The target is a HIT family hydrolase from Renibacterium salmoninarum.

Target sequence: MHAFYVNEVSGQLAVPGGMLVETDMVVGFQLPVLPDASDVYLGYMMVTPKRHNPSFGTLTAEEATDFGRVMQQLTAALEATIAERVYVLVTGHSYPHLHIHLVPRRHGTPKDVAWLESDSWPGARRGSQEEAAELVEQLRSELLNR

Starting minibinder sequence: GKTFIYRFRDEDGDEVEMEVEVDDDDDNEEVREKFREALEEYAEEYPEFGEFDVNEMDLREIVIALLLLSYLLSRR

A model of the two together, with the target as the first chain:
Amino acid sequence: MHAFYVNEVSGQLAVPGGMLVETDMVVGFQLPVLPDASDVYLGYMMVTPKRHNPSFGTLTAEEATDFGRVMQQLTAALEATIAERVYVLVTGHSYPHLHIHLVPRRHGTPKDVAWLESDSWPGARRGSQEEAAELVEQLRSELLNR
Amino acid sequence: GKTFIYRFRDEDGDEVEMEVEVDDDDDNEEVREKFREALEEYAEEYPEFGEFDVNEMDLREIVIALLLLSYLLSRR
């Protein structure tokens, strides 16, 4: 991996496993371990346009098509591996560059866990930056087999 | 402690590096403040990526912004 295009956390990629999906207009990646934490919910994906754009409603038609394709690809890969379904959220408007959260309801999540608590209930599968990178490699392989 | 390094190449091809050091005894607010300051410095150098109020952003949003800005500046 080239250090040139790599952001690092103590010698590891800041984006675990690198960008999982990239089109001309959109990127998709696993949310990294945040600086105030020791782990991250495994499978928590971000999808964001490359163009500075504050809203889903202000995407161009071409961007919206790419978003649809990227979200479909990532959702299918997650559902083929770790998730029974994937929640799609647009929140966090304090940062006005559009970023979409793909939050898997991982297999084994109890029926009574609220949808928006899939990543926060006590048994939620969390991992290190290295474990997140391993998942990204699994998902990359899944995407290539499709 | 941990060192977070954000690297990209500028228009001249020179590698640019921004470091944020998190000490073992930093509390959550100290961590957030360090990343907020880093994003502000970054945004001042590259205003073409828009205007945002880092005082309103939580740590996750700040990190996403740093990653995206760093990634986009490294691509051409």
């Amino acid at each position: 991996m080239h250090a040139f295009y790599v952001n690092e956390v103590s010698g590891q990629l800041a984006v675990p496993g690198g960008m999982l999906v990239e089109t001309d207009m959109v990127v998709g990646f696993q949310l990294p371990v945040l600086p105030d934490a020791s782990d991250v919910y495994l499978g928590y994906m971000m999808v964001t346009p490359k163009r500075h754009n504050p809203s889903f409603g202000t995407l161009t038609a071409e961007e919206a098509t790419d978003f649809g394709r990227v979200m479909q690809q990532l959702t299918a890969a997650l559902e083929a591996t770790i998730a029974e379904r994937v929640y799609v959220l647009v929140t966090g408007h304090s940062y006005p560059h559009l970023h979409i959260h793909l939050v898997p309801r991982r297999h084994g999540t109890p029926k009574d866990v609220a949808w928006l608590e899939s990543d926060s209930w006590p048994g939620a599968r969390r991992g290190s930056q290295e474990e997140a990178a391993e998942l990204v490699e699994q998902l990359r392989s899944e995407l290539l087999n499709r | 402690g941990k060192t977070f390094i954000y690297r990209f190449r500028d228009e001249d091809g020179d590698e640019v590096e921004m470091e944020v050091e998190v000490d073992d005894d930093d509390d959550n607010e100290e961590v957030r403040e360090k990343f907020r300051e880093a994003l502000e410095e970054y945004a001042e150098e590259y205003p073409e990526f828009g205007e945002f109020d880092v005082n309103e952003m939580d740590l996750r949003e700040i990190v996403i912004a740093l990653l995206l800005l760093s990634y986009l500046l490294s691509r051409r």

All structures and changes in binding described here are computed predictions, not laboratory measurements.

The first step is L68A, in the binder's second helix, where Leu68 rests against the target's Thr48 and His97. The modelled interface deteriorates. Alanine only grazes the target's Tyr95, and although binder Ile64 gains a contact with target His99, binder Glu61 loses its hydrogen bonds to the backbone of target Ser94 and Tyr95. A methyl group is probably too short to fill the space leucine occupied.

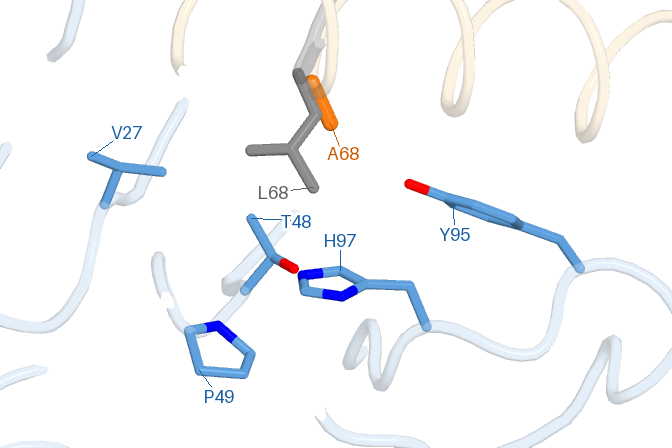
L68A near target Thr48, Tyr95 and His97, with the old side chain in gray, the new one in orange and target residues in blue. These views use one predicted model apiece and draw its polar contacts as dashes; the discussion ignores those that don't recur across predictions.

The next step pairs F35E, in the first helix, with L59P, in the second. Binder Phe35 and Leu59 both lie against the target's Pro35, and Leu59 also meets its Asp36. The design ranks far worse, with no reliable placement on the target. Glutamate brings charge to a nonpolar contact and proline can distort a helix, so either could be responsible.

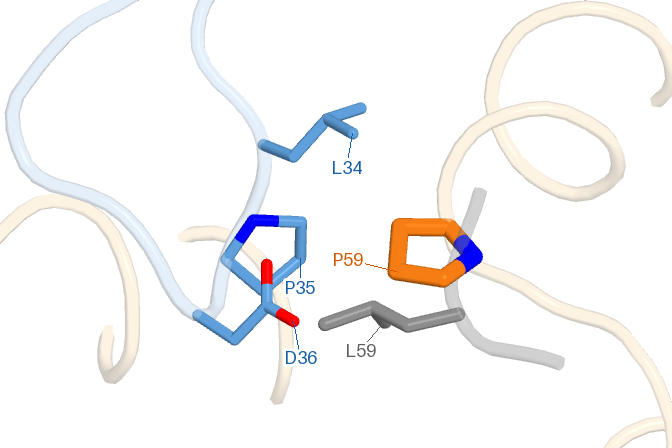
L59P beside target Leu34, Pro35 and Asp36.

F35Y and L59S change the same two binder residues around the target's Pro35. Computed binding goes down sharply, and the binding arrangement becomes uncertain. Tyrosine keeps the aromatic ring, so shrinking leucine to a polar serine is the more obvious suspect, but this step cannot separate the two.

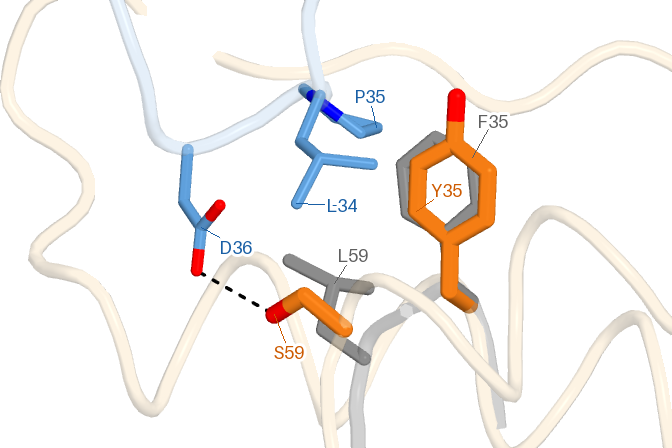
L59S and F35Y with target Leu34, Pro35 and Asp36.

A65D alters a second-helix alanine that sits against the target's Tyr95. It is strongly disfavored by the calculation, which yields no trustworthy complex. Aspartate probably puts a larger, charged group into a tight spot beside the aromatic ring, where it would have to shed water with little in return.

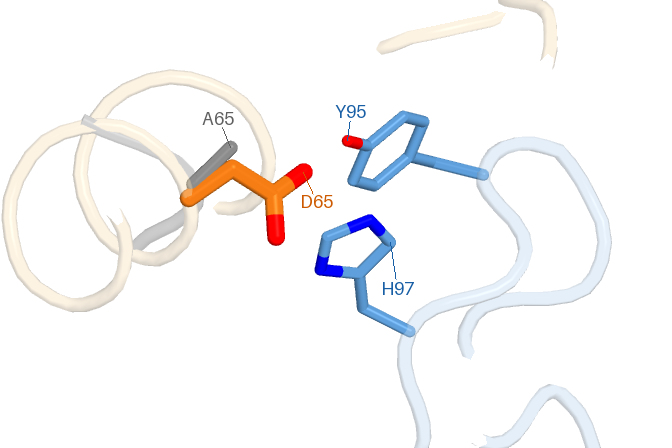
A65D next to target Tyr95 and His97.

L59E changes only the leucine that covers the target's Pro35 and Asp36. The modelled interface deteriorates severely, leaving the binder's position unresolved. Glutamate likely both weakens the nonpolar contact with the proline and repels the aspartate. A change at position 59 can therefore cause a large predicted loss without any change to binder Phe35.

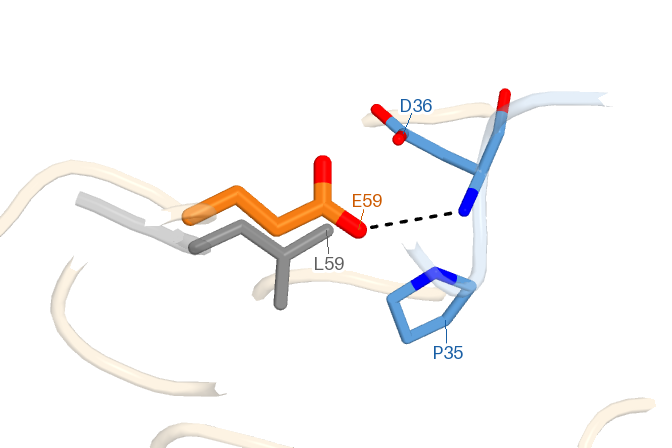
L59E facing target Pro35 and Asp36.

L67K replaces a second-helix leucine nestled among the target's Ala14, Val15 and Pro32. The substitution is expected to reduce affinity greatly, and no dependable bound structure emerges. All three partners are nonpolar, so the likely cost is burying lysine's charge with nothing to balance it.

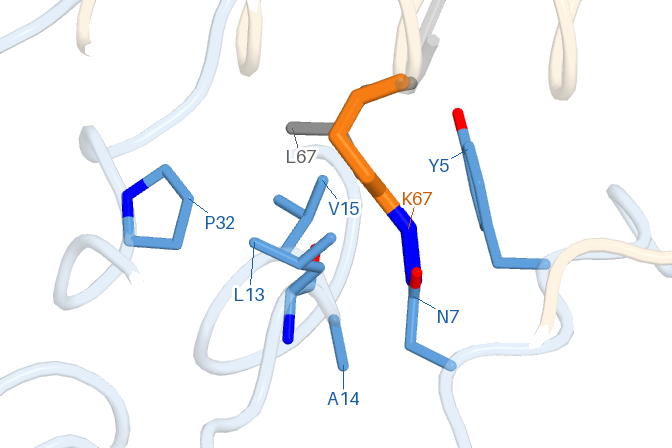
L67K among target Asn7, Ala14, Val15 and Pro32.

The following step combines F4L, on the first strand, with S70R, on the second helix. Binder Phe4 touches the target's Val9 and Pro35, while binder Ser70 hydrogen-bonds to its Asn7. The pair ranks worse. Neither new side chain keeps a consistent contact, the binder moves, and the backbone hydrogen bonds from binder Thr3 and Ile5 to target Ser10 and Glu8 disappear. Losing the ring or crowding in an arginine could each have disturbed this strand pairing.

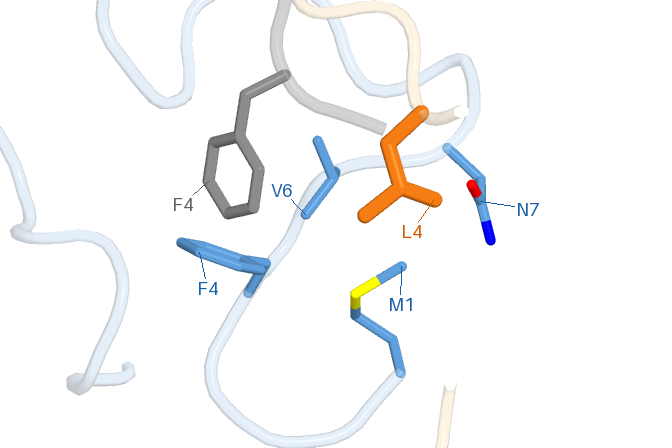
F4L, with the old binder laid onto the new pose, near target Met1, Phe4, Val6 and Asn7.

V22D and R60K are tried together. Val22, on the binder's second strand, only brushes the target's Pro35, whereas Arg60, on the second helix, lies along target Leu31 and Leu34 and hydrogen-bonds to Tyr44. Computed binding falls steeply, and the binder cannot be placed with any certainty. Lysine keeps the charge but lacks arginine's flat, hydrogen-bonding head, and aspartate may destabilize the binder's own fold; the blame cannot be assigned.

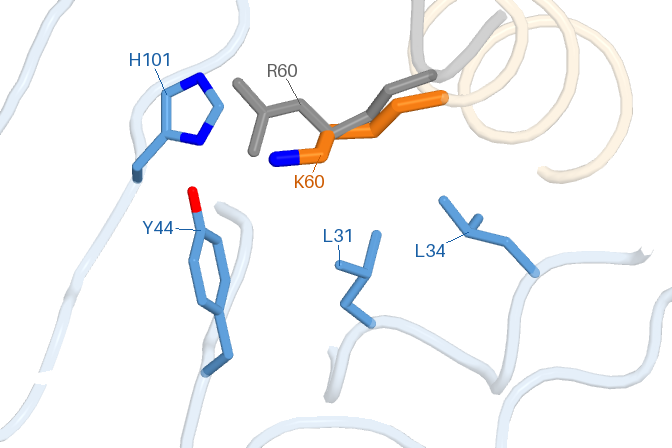
R60K with target Leu31, Leu34, Tyr44 and His101.

E51I concerns a binder loop residue in marginal contact with the target's His52 and Pro96. The ranking is essentially unchanged, so the substitution is not kept. Isoleucine finds no lasting partner, suggesting that the position is too peripheral for a hydrophobic group to help. Binder Glu61 loses its hydrogen bonds to the target backbone here too, so that loss alone need not be costly.

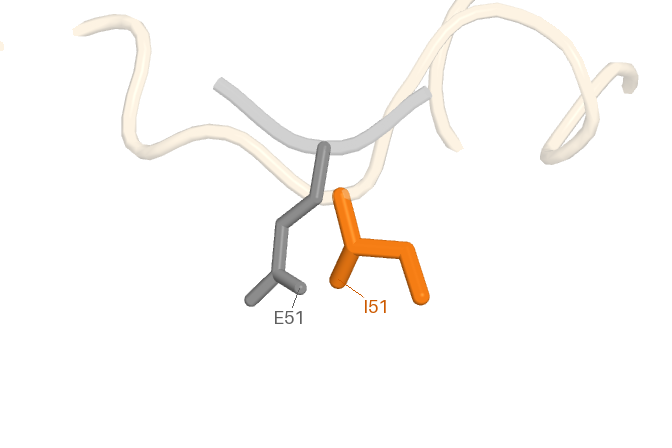
E51I, with no target residue close enough to be drawn.

M57Y swaps out the loop methionine that leans on the target's Ser94 and Tyr95. The calculation disfavors it. Tyrosine makes only a glancing contact with Ser94, while binder Glu61 leaves target Tyr95 for His99 and binder Asp53 forms a backbone hydrogen bond with target Ser94. A rigid ring seems to fit this target loop less well than flexible methionine, and the rearranged contacts do not compensate.

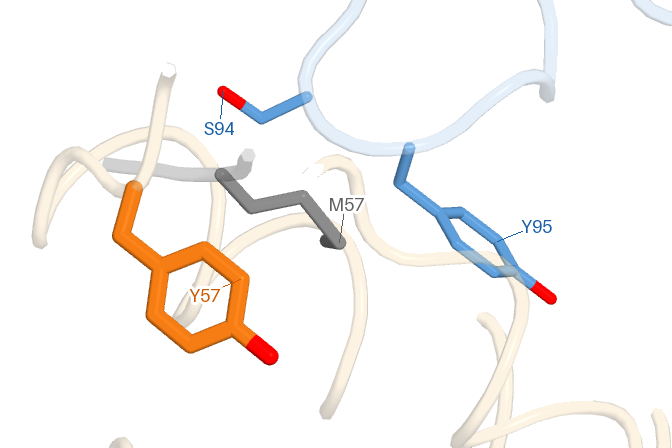
M57Y beside target Ser94 and Tyr95.

I5H falls on the first strand, where Ile5 pairs with the target's Glu8 through the backbone. Computed binding stays about level, and isoleucine is retained. Histidine preserves the pairing and adds side-chain contact with Glu8, but the hydrogen bonds from binder Thr3 to target Ser10 and from binder Ser70 to target Asn7 are lost. The gain and losses may offset each other.

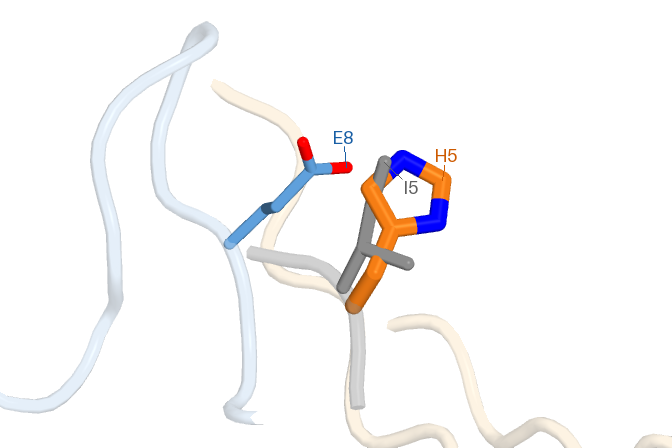
I5H next to target Glu8.

R9P, further along that strand, removes an arginine that touches the target's Phe4. The modelled interface neither improves nor deteriorates appreciably, and the substitution is set aside. Proline has no persistent target contact, which suggests that the arginine's contribution at this edge is small.

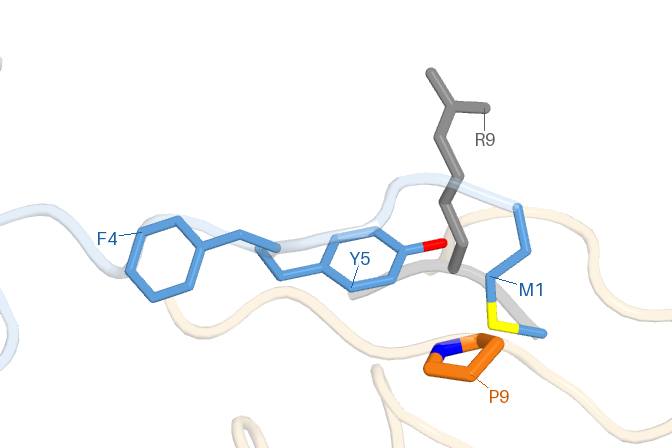
R9P near target Met1, Phe4 and Tyr5.

I5V returns to the binder residue paired with the target's Glu8. It ranks about the same and is not adopted. Valine forms backbone hydrogen bonds with both target Asn7 and Glu8, while binder Thr3 and Ser70 again lose theirs. With isoleucine, histidine and valine all comparable, position 5 appears to work mainly through its main chain.

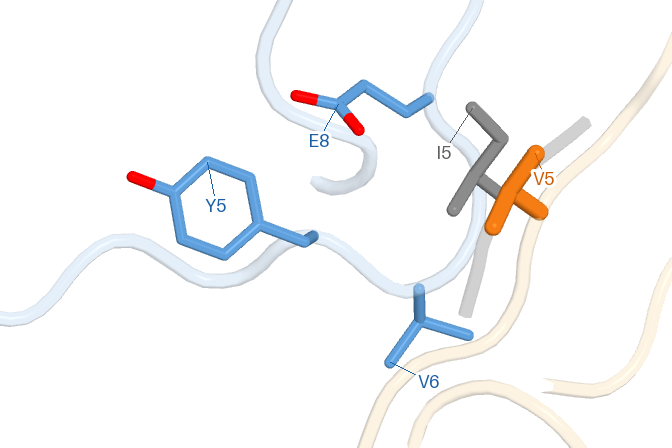
I5V with target Tyr5, Val6 and Glu8.

F52L shrinks a binder loop residue that rests on the target's Tyr95 and Pro96. No real change in affinity is expected, and phenylalanine stays. Leucine reaches both of the same partners, so nonpolar bulk seems sufficient here without an aromatic ring.

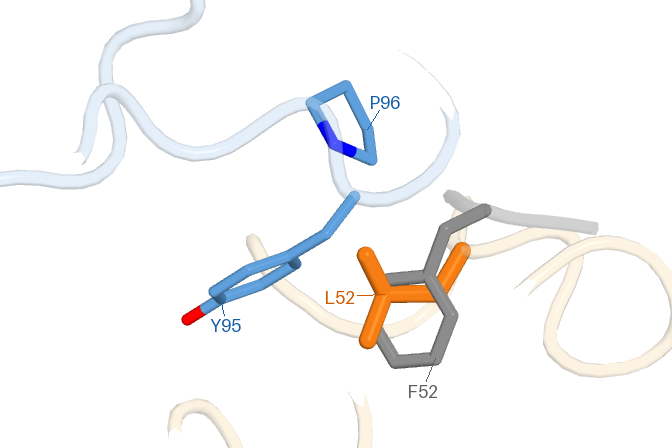
F52L against target Tyr95 and Pro96.

L72F enlarges a residue late in the second helix, in contact with the target's Lys50. The calculation is indifferent, leaving the starting sequence as the best design so far. Phenylalanine still meets Lys50, but the binder shifts: its Leu68 gains target Tyr95, while its Thr3 and Ile5 lose their backbone pairing. The extra bulk apparently trades one set of contacts for another.

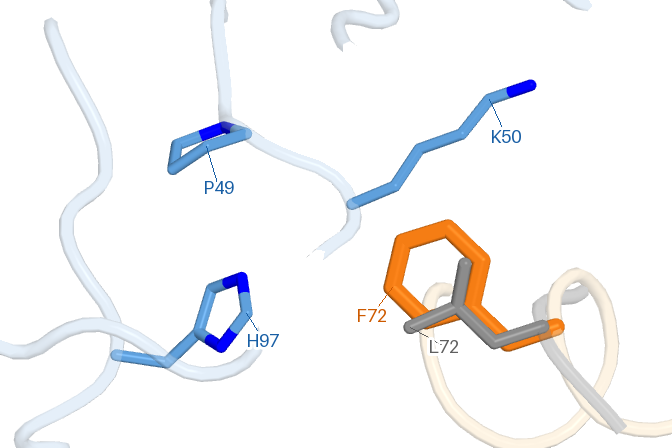
L72F near target Pro49, Lys50 and His97.

The next step joins L59M and L72V, replacing the leucine on the target's Pro35 and Asp36 and the leucine on its Lys50. The modelled interface improves, and both substitutions are carried forward. Met59 keeps the old partners and adds target Leu34, whereas Val72 only skims target Lys50 and His97. Binder Ile64 gains target His99 and binder Tyr71 gains target Lys50, while the salt bridge from binder Arg75 to target Glu22 is among the contacts lost.

A longer, uncharged side chain plausibly suits position 59, consistent with the predicted losses in designs carrying proline, serine or glutamate there. The smaller valine may also let the helix settle differently, however, so neither substitution can take the credit alone.

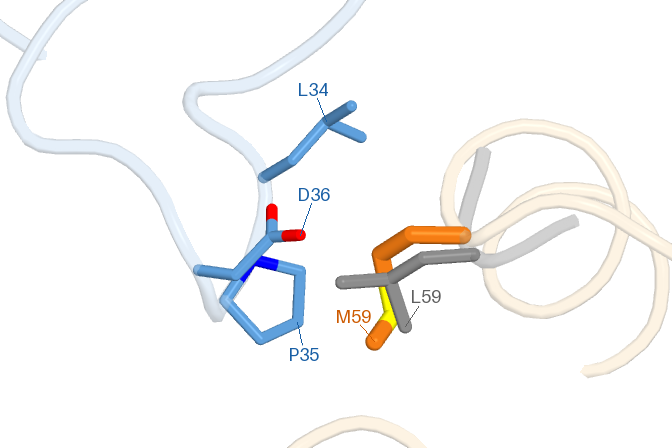
L59M over target Leu34, Pro35 and Asp36.

Y6A, made on this new best design so far, truncates the first-strand tyrosine that lies against the target's Asn7. Computed binding goes down by a wide margin, and tyrosine is kept. Alanine just reaches target Phe4, the binder moves, its Thr3 loses the hydrogen bonds to target Ser10, and its Phe4 leaves target Val9. The ring probably braces the strand for pairing, perhaps partly by supporting the binder's own fold.

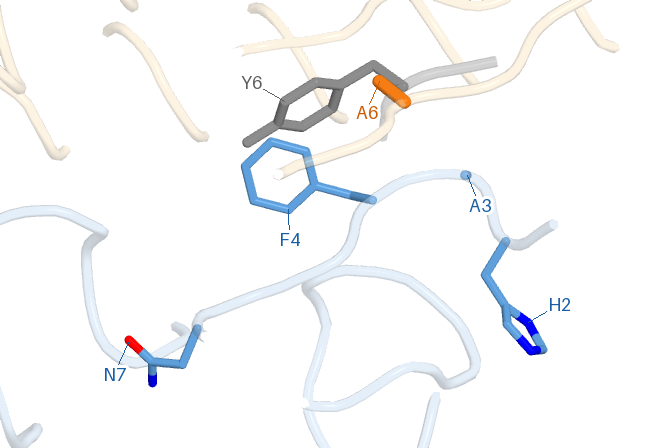
Y6A near target His2, Ala3, Phe4 and Asn7.

R75N changes a residue just beyond the second helix. In the best design so far, Arg75 touches the target's Lys50 and no longer bridges to its Glu22. The substitution is favored by the calculation and is kept. Asparagine contacts both target Lys50 and Arg51, and its neutral amide likely suits this basic patch better than another positive charge does.

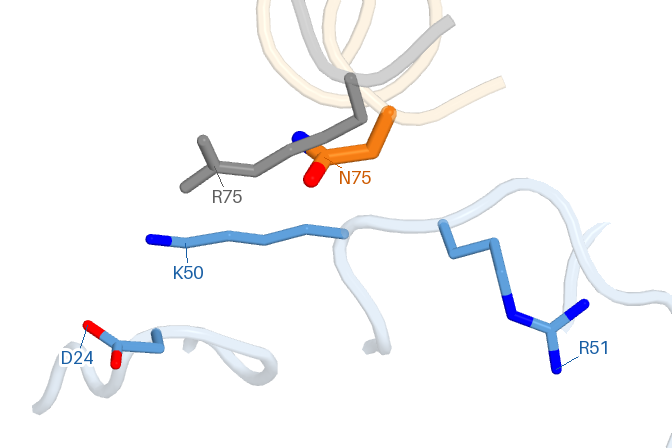
R75N beside target Asp24, Lys50 and Arg51.

V31I, added to that design, lengthens a first-helix valine that now touches the target's Pro35 and Asp36. It is expected to enhance affinity and is retained. Isoleucine has the same two partners, so the contacts alone do not explain the gain; its extra carbon may simply fit more snugly against the proline.

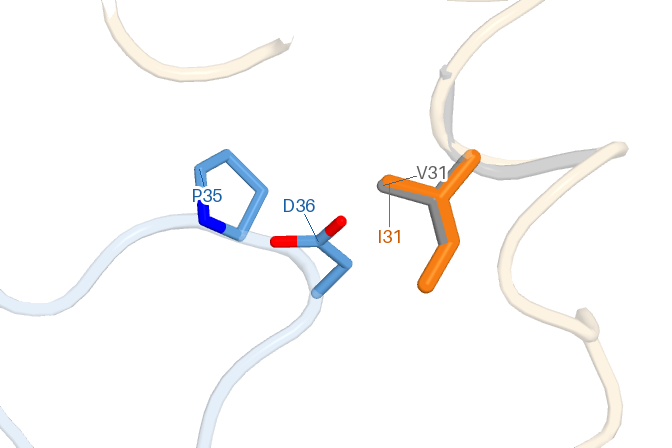
V31I against target Pro35 and Asp36.

The best design overall carries V31I, L59M, L72V and R75N. It ranks far better than the starting design, and its interface is predicted with confidence.

Final sequence: GKTFIYRFRDEDGDEVEMEVEVDDDDDNEEIREKFREALEEYAEEYPEFGEFDVNEMDMREIVIALLLLSYVLSNR

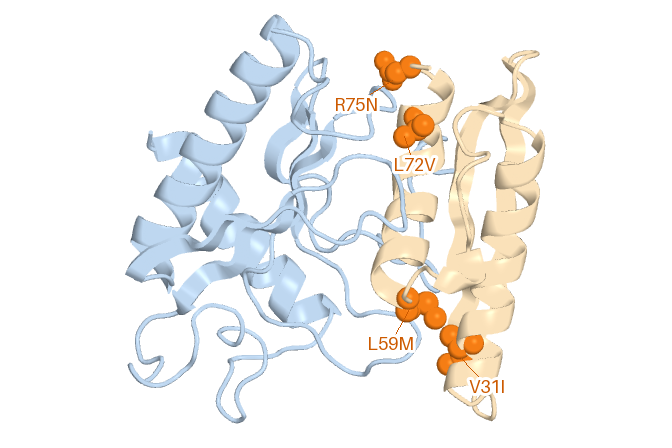
The whole final complex, with the target in pale blue, the binder in pale orange and the side chains that differ from the start as orange spheres.

The predictions favor a binder that surrounds the target's Leu34 and Pro35 with nonpolar side chains, here Phe4, Ile31, Phe35, Met59 and Val63, and they strongly disfavor an acid at position 59. Along the second helix, they favor hydrophobic Leu67 against target Val15 and Pro32, small Ala65 against target Tyr95, and leucine over alanine at position 68, against target Thr48. Flexible Met57 is preferred to tyrosine beside target Ser94. Binder Arg60, bonded to target Tyr44, seems worth preserving, although it was never changed alone. The same caution applies to binder Glu61 and Tyr71, which hydrogen-bond to target Ser94 and Glu22 but were never varied.

The calculation also favors keeping the large Tyr6 side chain on the first strand, whose backbone pairs with the target's Glu8 and Ser10, and placing a neutral polar residue at position 75, near target Lys50 and Arg51. Binder positions 5, 9, 51, 52 and 72 tolerate the single substitutions tried. The main things to avoid, by these predictions, are charge within the nonpolar contacts, truncation of Tyr6 or Leu68, and positive charge facing the target's basic patch.